Substitutions in an 88-residue minibinder against ribosome-binding factor A

Target, ribosome-binding factor A from Alphaproteobacteria: MAESHRQQRVAERIRKILSGELSKGNFSDAVLDRQPITLTHVDPSPDLRHAKVYFTALGGVALVSEDKIKEALSRHKTRLQAALGRQLTMKFTPKLTFIADDAFDKADHMNRLIQGLPQAS
Starting binder: QDEEYNSKENKYLIKRVRRYIQYIKKFKDAIRNKPLSPELKEEIIEFIRTLIKKLIRILETNGIEDEEAKRLIKKLEKLERELEELEQ

The predicted pose of the binder on its target:
Amino acid sequence: MAESHRQQRVAERIRKILSGELSKGNFSDAVLDRQPITLTHVDPSPDLRHAKVYFTALGGVALVSEDKIKEALSRHKTRLQAALGRQLTMKFTPKLTFIADDAFDKADHMNRLIQGLPQAS
Amino acid sequence: QDEEYNSKENKYLIKRVRRYIQYIKKFKDAIRNKPLSPELKEEIIEFIRTLIKKLIRILETNGIEDEEAKRLIKKLEKLERELEELEQ
Repeated sequence: MAESHRQQRVAERIRKILSGELSKGNFSDAVLDRQPITLTHVDPSPDLRHAKVYFTALGGVALVSEDKIKEALSRHKTRLQAALGRQLTMKFTPKLTFIADDAFDKADHMNRLIQGLPQAS
Repeated sequence: QDEEYNSKENKYLIKRVRRYIQYIKKFKDAIRNKPLSPELKEEIIEFIRTLIKKLIRILETNGIEDEEAKRLIKKLEKLERELEELEQ
């Protein structure tokens, strides 16, 4: 069974808060202030004390590697968590871990596999 | 002041999203026409559903005022509805 509807709503709330904070800019960080970054989903832990935040650069020209984006997000974790603390009504502010979303790499791989299969006659 | 580097990035975005829409169509065709196990079909359907949602979020975040981006969101929403028909 998927996590509760409350957990799904919290996950979407976290995604929106962090996306809003990223769009404000002014991180004094060459990566975060220049590289378009999309948060694609959030996976909170069952106790809501941790959240995996998935990101991609697919929405723009990739200026830097995904590893560098991950590092930049991690450098500014304190500011991002503070934005959550101000806007969530929860007892705990989730600790954030940033993960490059591999869904699009998987789609590229799946397409190659399907293209390589013999056509069923 | 609309220094819209968004215009150049939106063209890049649109081309990439169109590519993944074509992948989705190919994946749907594979589900219908290949002798795949029910478990694999279900896995591919869930992957497609997840991919559609993520593409919509990318377009919403980066294509805010671009009319082609809005059209692609509607196309993705239509594909999401069609996917439910494959689930039976």

Ribosome-binding factor A helps the small ribosomal subunit mature. The site considered here combines a target helix running from A103 to Q115, the strand residues T38, T40, H41 and T56, the loop from L58 to L63, and E12 and R15 on another helix. Two binder helices cover it. Helix 1 sets Y12 and L13 on the loop, and Y20, Y23 and F27 along the target helix. Helix 2 places F47, L51 and L55 against that same helix, I58 and N62 near the strands, and K54 and R57 opposite the acidic residues D101 and E12. All structures and rankings below are computed; no binder here has been made or tested, and every effect on binding is a prediction. Each mutant is compared with the incumbent, the best design so far, and its substitutions are carried forward only if it ranks better.

1. The first mutant is R57F + N62Q, both on binder helix 2. R57 forms a salt bridge with target E12, lies against R15 despite the like charge, and its side chain hydrogen-bonds to the backbone of T40. N62 hydrogen-bonds to T38 and touches G59. The mutant ranks far worse, and the incumbent stays. F57 now touches only T40, and Q62 only T38. Phenylalanine cannot replace the lost charge pairing, a likely part of the cost, though the two substitutions are not separated.

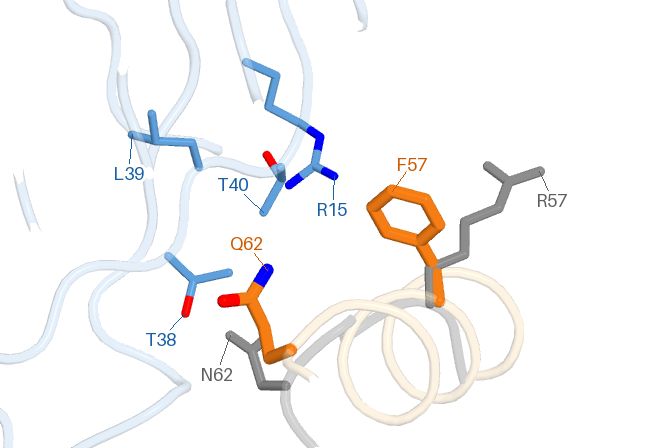
Close-up of R57F + N62Q, with the old binder laid onto the new pose, the old side chains gray, the new ones orange and target residues R15, T38, L39 and T40 blue. The close-ups each come from a single predicted structure, whose polar contacts are dashed; the text follows the consensus of the predictions, so the two can differ.

2. E9V + F27V changes two helix 1 positions. E9 only grazes target P36, G59 and V61, whereas F27 is buried against A107, M110, N111 and I114. By the score this mutant is far inferior, so neither change is kept. The model no longer gives a binding pose that can be trusted, and no new contacts can be read. Valine is much smaller than phenylalanine and probably leaves the F27 pocket underfilled.

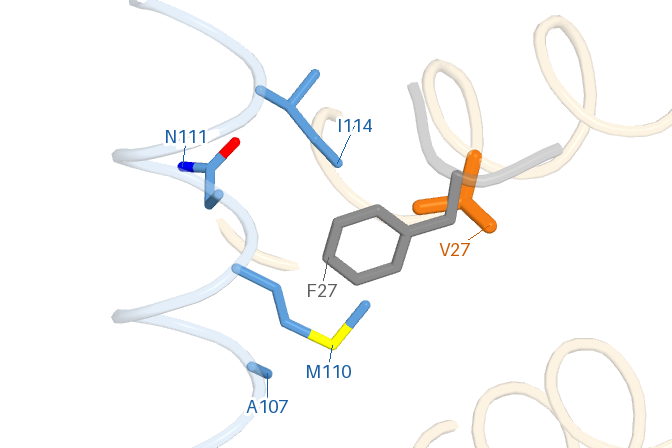
Close-up of F27V, with target residues A107, M110, N111 and I114.

3. R16K + I58L is a conservative pair. R16, on helix 1, rests on target L58; I58, on helix 2, touches T38, T56, L58 and F104. The predicted effect is negative, and the incumbent is retained. K16 keeps L58 and adds a hydrogen bond to its backbone, while L58 of the binder loses T56. Leucine matches isoleucine in size but branches differently, which may explain the poorer fit.

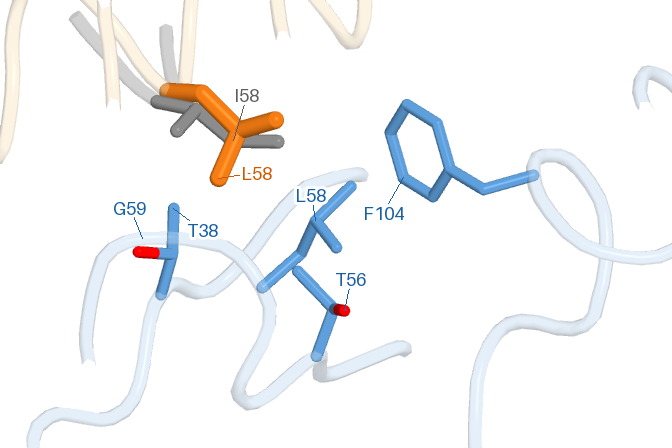
Close-up of I58L, with target residues T38, T56, L58, G59 and F104.

4. E9H + R57F revisits two positions. E9 makes only its slight loop contacts, and R57 has the E12 salt bridge, the R15 contact and the bond to the T40 backbone. The mutant ranks worse and is set aside. H9 merely grazes target G59; F57 lies on R15 and T40 without any charge pairing. Nearby, F47 loses M110 and I58 loses T38. The missing positive charge at 57 is again a plausible cause, but not an isolated one.

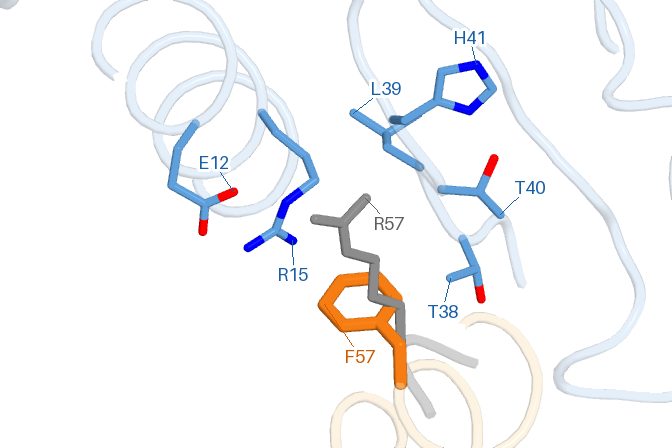
Close-up of R57F, with target residues E12, R15, T38, L39, T40 and H41.

5. R16W + T61Y introduces two aromatic residues. R16 rests on target L58, and T61, on helix 2, lightly touches I37 and T38. By the score the mutant is inferior, and the incumbent is unchanged. W16 moves onto G59 and F104, and Y61 makes only slight contacts with R15, S19, S23 and T38. Meanwhile L13 loses G59, Y20 loses L58 and F47 loses M110. The bulk of tryptophan may be disturbing its neighbours.

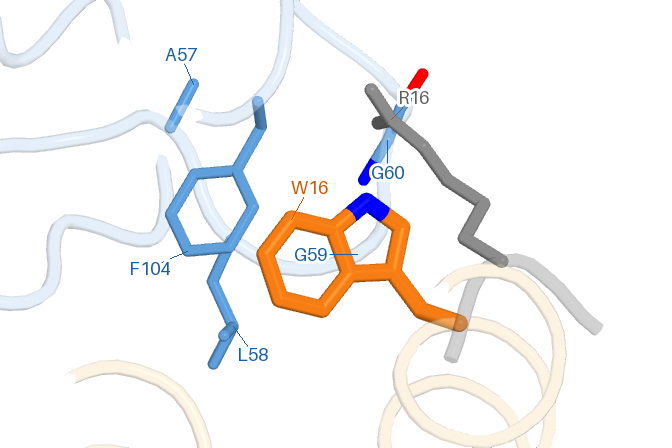
Close-up of R16W, with target residues A57, L58, G59, G60 and F104.

6. In K26R + T61Q, both original residues sit at the margins: K26, on helix 1, grazes target N111 and Q115, and T61 grazes I37 and T38. The mutant ranks worse, and its substitutions are dropped. R26 gains a hydrogen bond to N111, but Q61 only brushes R15. Elsewhere, K54 no longer lies against T40 or D101, and R57 loses its salt bridge with E12. Those losses fit the result better than anything at the mutated positions.

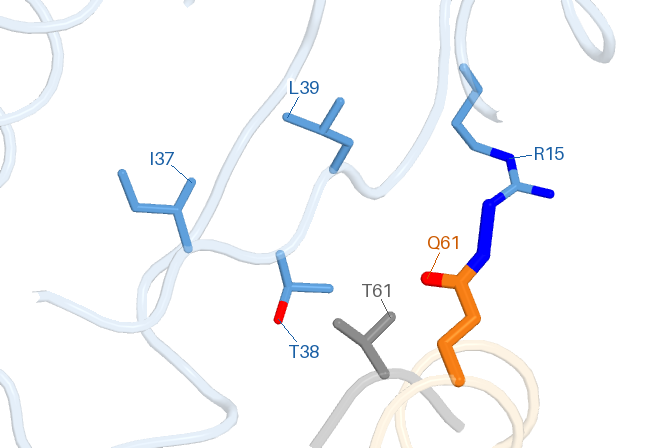
Close-up of T61Q, with target residues R15, I37, T38 and L39.

7. L13P + K54E alters one residue on each helix. L13 covers target G59; K54 forms a salt bridge with D101 and touches T40 and H41. The predicted effect is strongly negative, leaving the incumbent in place. No reliable pose emerges. Two reasons are likely and cannot be told apart: proline tends to break helices, and glutamate puts a negative charge opposite the negative D101.

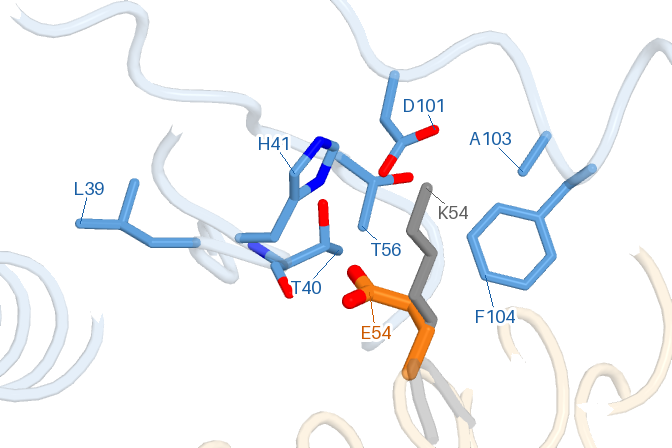
Close-up of K54E, with the mutant laid onto the earlier design's pose and target residues L39, T40, H41, T56, D101, A103 and F104.

8. K26N + N62E trades one polar residue for another at each position. K26 has slight contacts with target N111 and Q115; N62 hydrogen-bonds to T38 and touches G59. The mutant ranks level with the incumbent, which is therefore kept. N26 hydrogen-bonds to N111, and E62 preserves both contacts of N62. A side chain at 62 that is still able to hydrogen-bond to T38 probably accounts for how little changes.

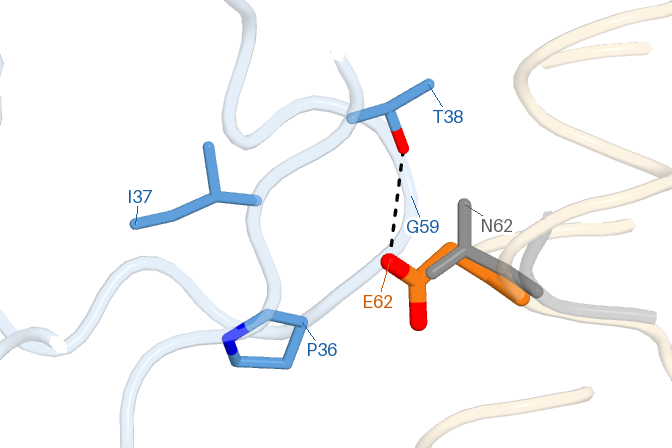
Close-up of N62E, with target residues P36, I37, T38 and G59.

9. K54F + L55Y affects neighbours on helix 2. K54 pairs with target D101 and touches T40 and H41, while L55 lies on F104. This mutant is far inferior by the score, and the incumbent stands. The predicted complex is too uncertain to interpret. Phenylalanine removes the charge that answers D101, and tyrosine brings extra size and a hydroxyl to a greasy contact; either could be responsible.

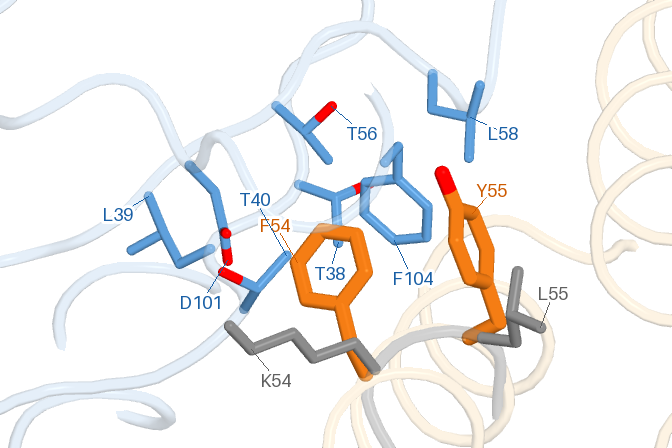
Close-up of K54F + L55Y, with the mutant laid onto the earlier design's pose and target residues T38, L39, T40, T56, L58, D101 and F104.

10. R57Q + N62L returns to the pair of the first mutant. R57 supplies the salt bridge to target E12 and the bond to the T40 backbone; N62 supplies the bond to T38. The mutant ranks far worse and is not carried forward. Q57 still touches R15 and T40, but L62 finds no lasting partner on the target. Glutamine is polar yet uncharged, and leucine cannot hydrogen-bond through its side chain, so both changes plausibly contribute.

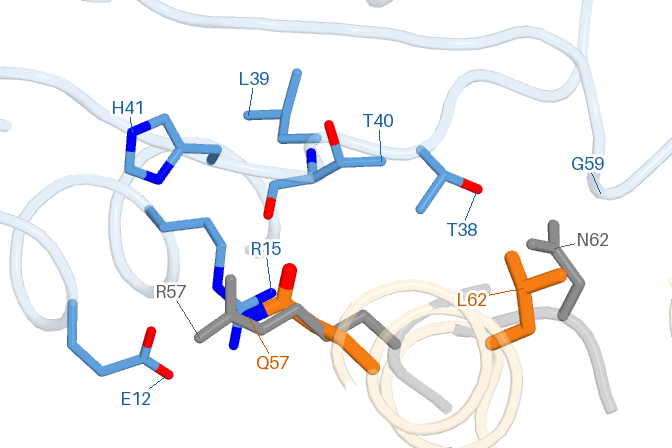
Close-up of R57Q + N62L, with target residues E12, R15, T38, L39, T40, H41 and G59.

11. E9F + Y20W enlarges two helix 1 side chains. E9 grazes the target loop; Y20 touches L58, F104, A107 and D108, and hydrogen-bonds to D108. The predicted effect is strongly negative, and the incumbent remains. Its pose cannot be relied on. Tryptophan is bulkier than tyrosine and lacks the hydroxyl, so it may fit poorly beside D108, although E9F could share the blame.

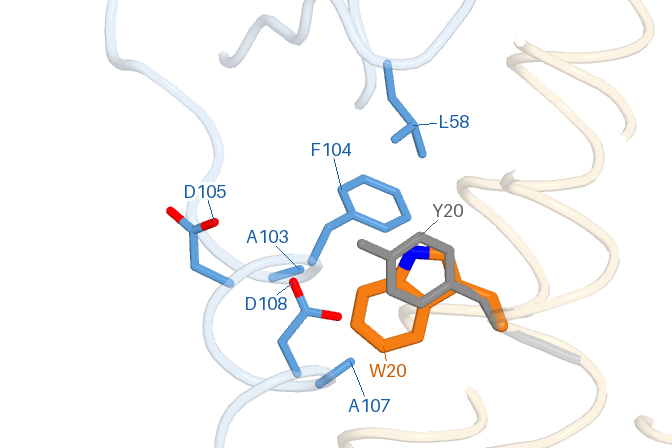
Close-up of Y20W, with the mutant laid onto the earlier design's pose and target residues L58, A103, F104, D105, A107 and D108.

12. E9R + L55Y joins a charge reversal on helix 1 to a substitution seen before on helix 2. E9 has only weak contacts with target P36, G59 and V61, and L55 lies on F104. The mutant ranks far worse, so both positions revert. Again the model offers no dependable pose. L55Y now appears in two such failures, each time with a partner, which makes the larger, more polar tyrosine suspect but not proven.

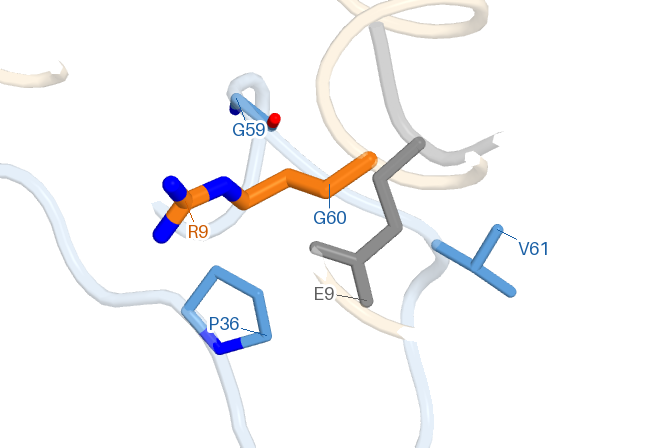
Close-up of E9R, with the mutant laid onto the earlier design's pose and target residues P36, G59, G60 and V61.

13. F27Y + A30M lies near the end of helix 1. F27 is buried against target A107, M110, N111 and I114, and A30 touches I114. By the score the mutant is far inferior, and the incumbent holds. No trustworthy pose results. The added hydroxyl of tyrosine and the longer methionine side chain may both be hard to accommodate here.

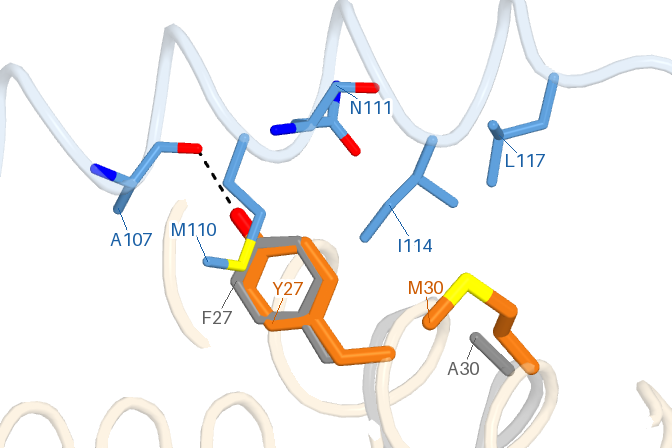
Close-up of F27Y + A30M, with target residues A107, M110, N111, I114 and L117.

14. E9H + R16Q acts on helix 1 alone. E9 grazes target P36, G59 and V61, and R16 rests on L58. The mutant ranks better and becomes the incumbent, so H9 and Q16 are carried forward. H9 now lies against P36, G60, V61 and L63, and its side chain hydrogen-bonds to the V61 backbone; Q16 keeps L58. Y5 also gains a hydrogen bond to the backbone of R34. Histidine, aromatic and polar at once, seems to suit this loop, though R16Q may also help.

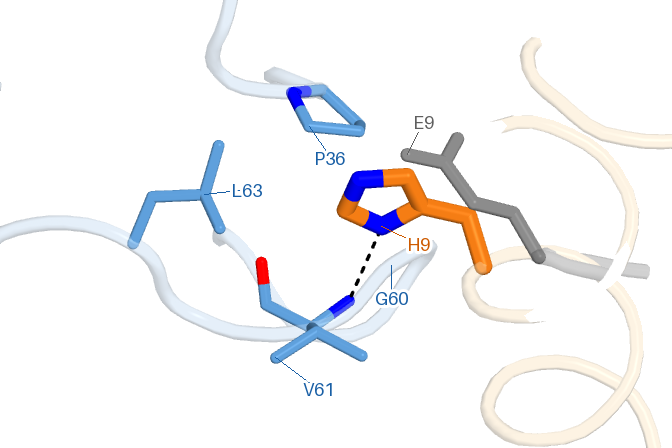
Close-up of E9H, with target residues P36, G60, V61 and L63.

15. R19K + K34L is built on that new incumbent. R19, on helix 1, forms a salt bridge with target D108; K34, in the loop between the helices, has no lasting contact. The predicted effect is positive, and both substitutions are kept. K19 preserves the salt bridge, L34 lightly touches L117, and Y23 loses its hydrogen bond to D108. A greasy side chain near L117 is reasonable, but these small changes do not fully explain the gain.

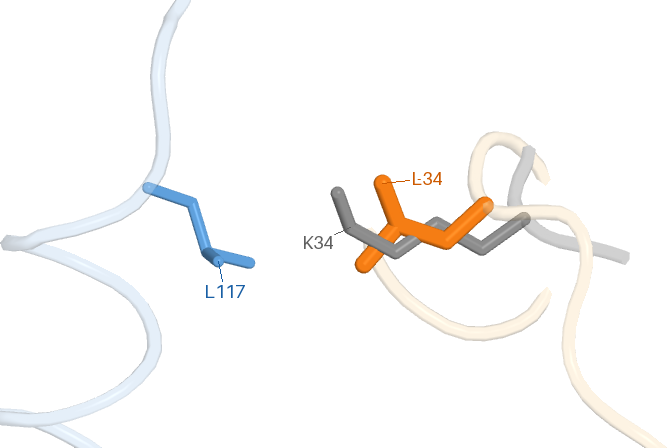
Close-up of K34L, with target residue L117.

16. K26R + F47L tests one residue on each helix. K26 now hydrogen-bonds to target N111, and F47 covers K106, A107 and M110. The mutant ranks worse, and the incumbent is retained. R26 keeps the bond to N111, and L47 touches the same three residues as before. The contacts therefore do not explain the loss; leucine's smaller, non-aromatic side chain may simply cover this surface less well.

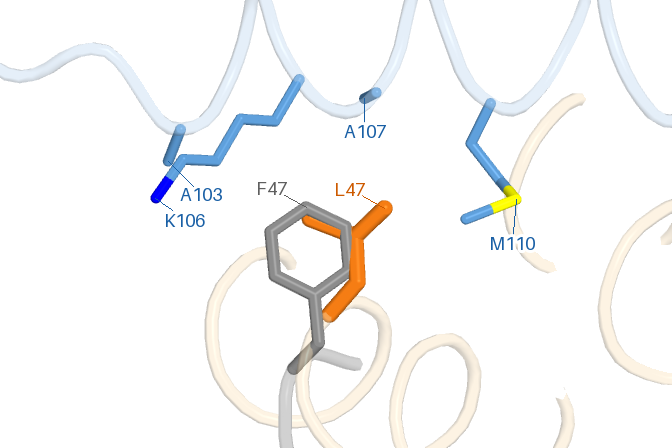
Close-up of F47L, with target residues A103, K106, A107 and M110.

17. Y5L + K54H completes the series. Y5, on helix 1, touches target R34 and hydrogen-bonds to its backbone; K54 forms the salt bridge with D101 and touches T40 and F104. This mutant is far inferior by the score, and its substitutions are discarded. The binder shifts: L5 moves to S23, H54 hydrogen-bonds to D101 without the salt bridge, and H9 loses P36 and G60. Leucine cannot make the tyrosine's hydrogen bond, and histidine is usually less charged than lysine; both may matter.

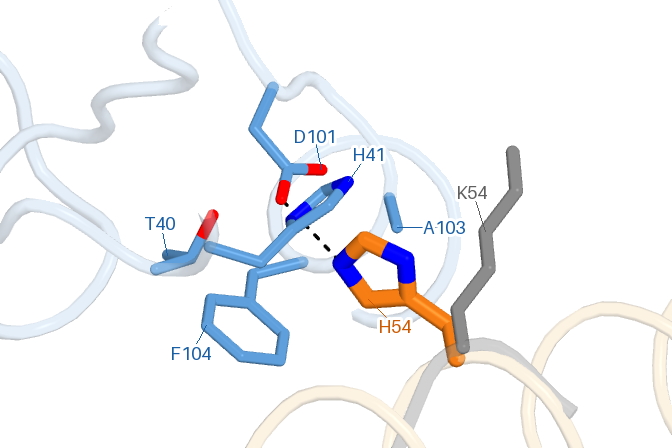
Close-up of K54H, with the old binder laid onto the new pose and target residues T40, H41, D101, A103 and F104.

The best design is thus the incumbent from the fifteenth mutant, carrying E9H + R16Q + R19K + K34L. It ranks far better than the starting binder, and its predicted interface is confident.

Final binder: QDEEYNSKHNKYLIKQVRKYIQYIKKFKDAIRNLPLSPELKEEIIEFIRTLIKKLIRILETNGIEDEEAKRLIKKLEKLERELEELEQ

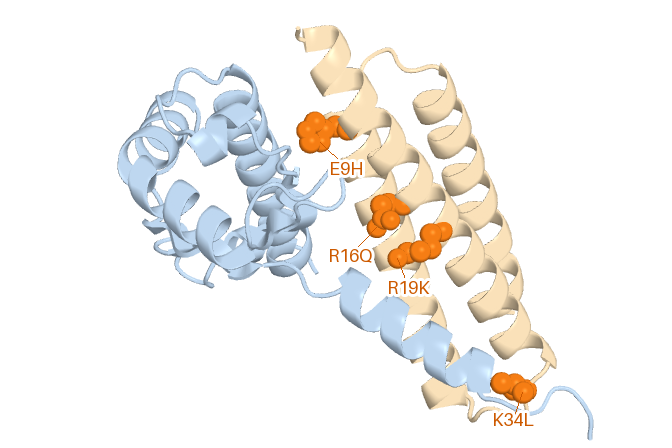
The whole final complex, with the target pale blue, the binder pale orange and the side chains that differ from the start shown as orange spheres.

Taken together, the predictions favor a binder that keeps a greasy, closely fitted core against the target helix from A103 to I114. F27, F47 and L55 do best unchanged, as does Y20, which also reaches D108. I58 belongs to the same core, between the strands and F104. Around it, positive charge appears to matter: lysine at 54 faces D101, arginine at 57 faces E12, and lysine serves at 19 opposite D108. Every replacement tried at 54 or 57 ranks worse, though always alongside a second change. Position 62 favors a side chain that can hydrogen-bond to T38; glutamate is tolerated there, while glutamine and leucine appear only in poor pairs. At position 9, histidine can engage the loop from P36 to L63, but it does so only in some contexts, and valine, phenylalanine and arginine all occur in failed combinations. Position 16 accepts glutamine over L58, whereas tryptophan looks too large. The predictions advise against proline within helix 1, negative charge facing D101, and added bulk or polarity in the core. Because the substitutions were made in pairs, these preferences remain provisional for any single residue.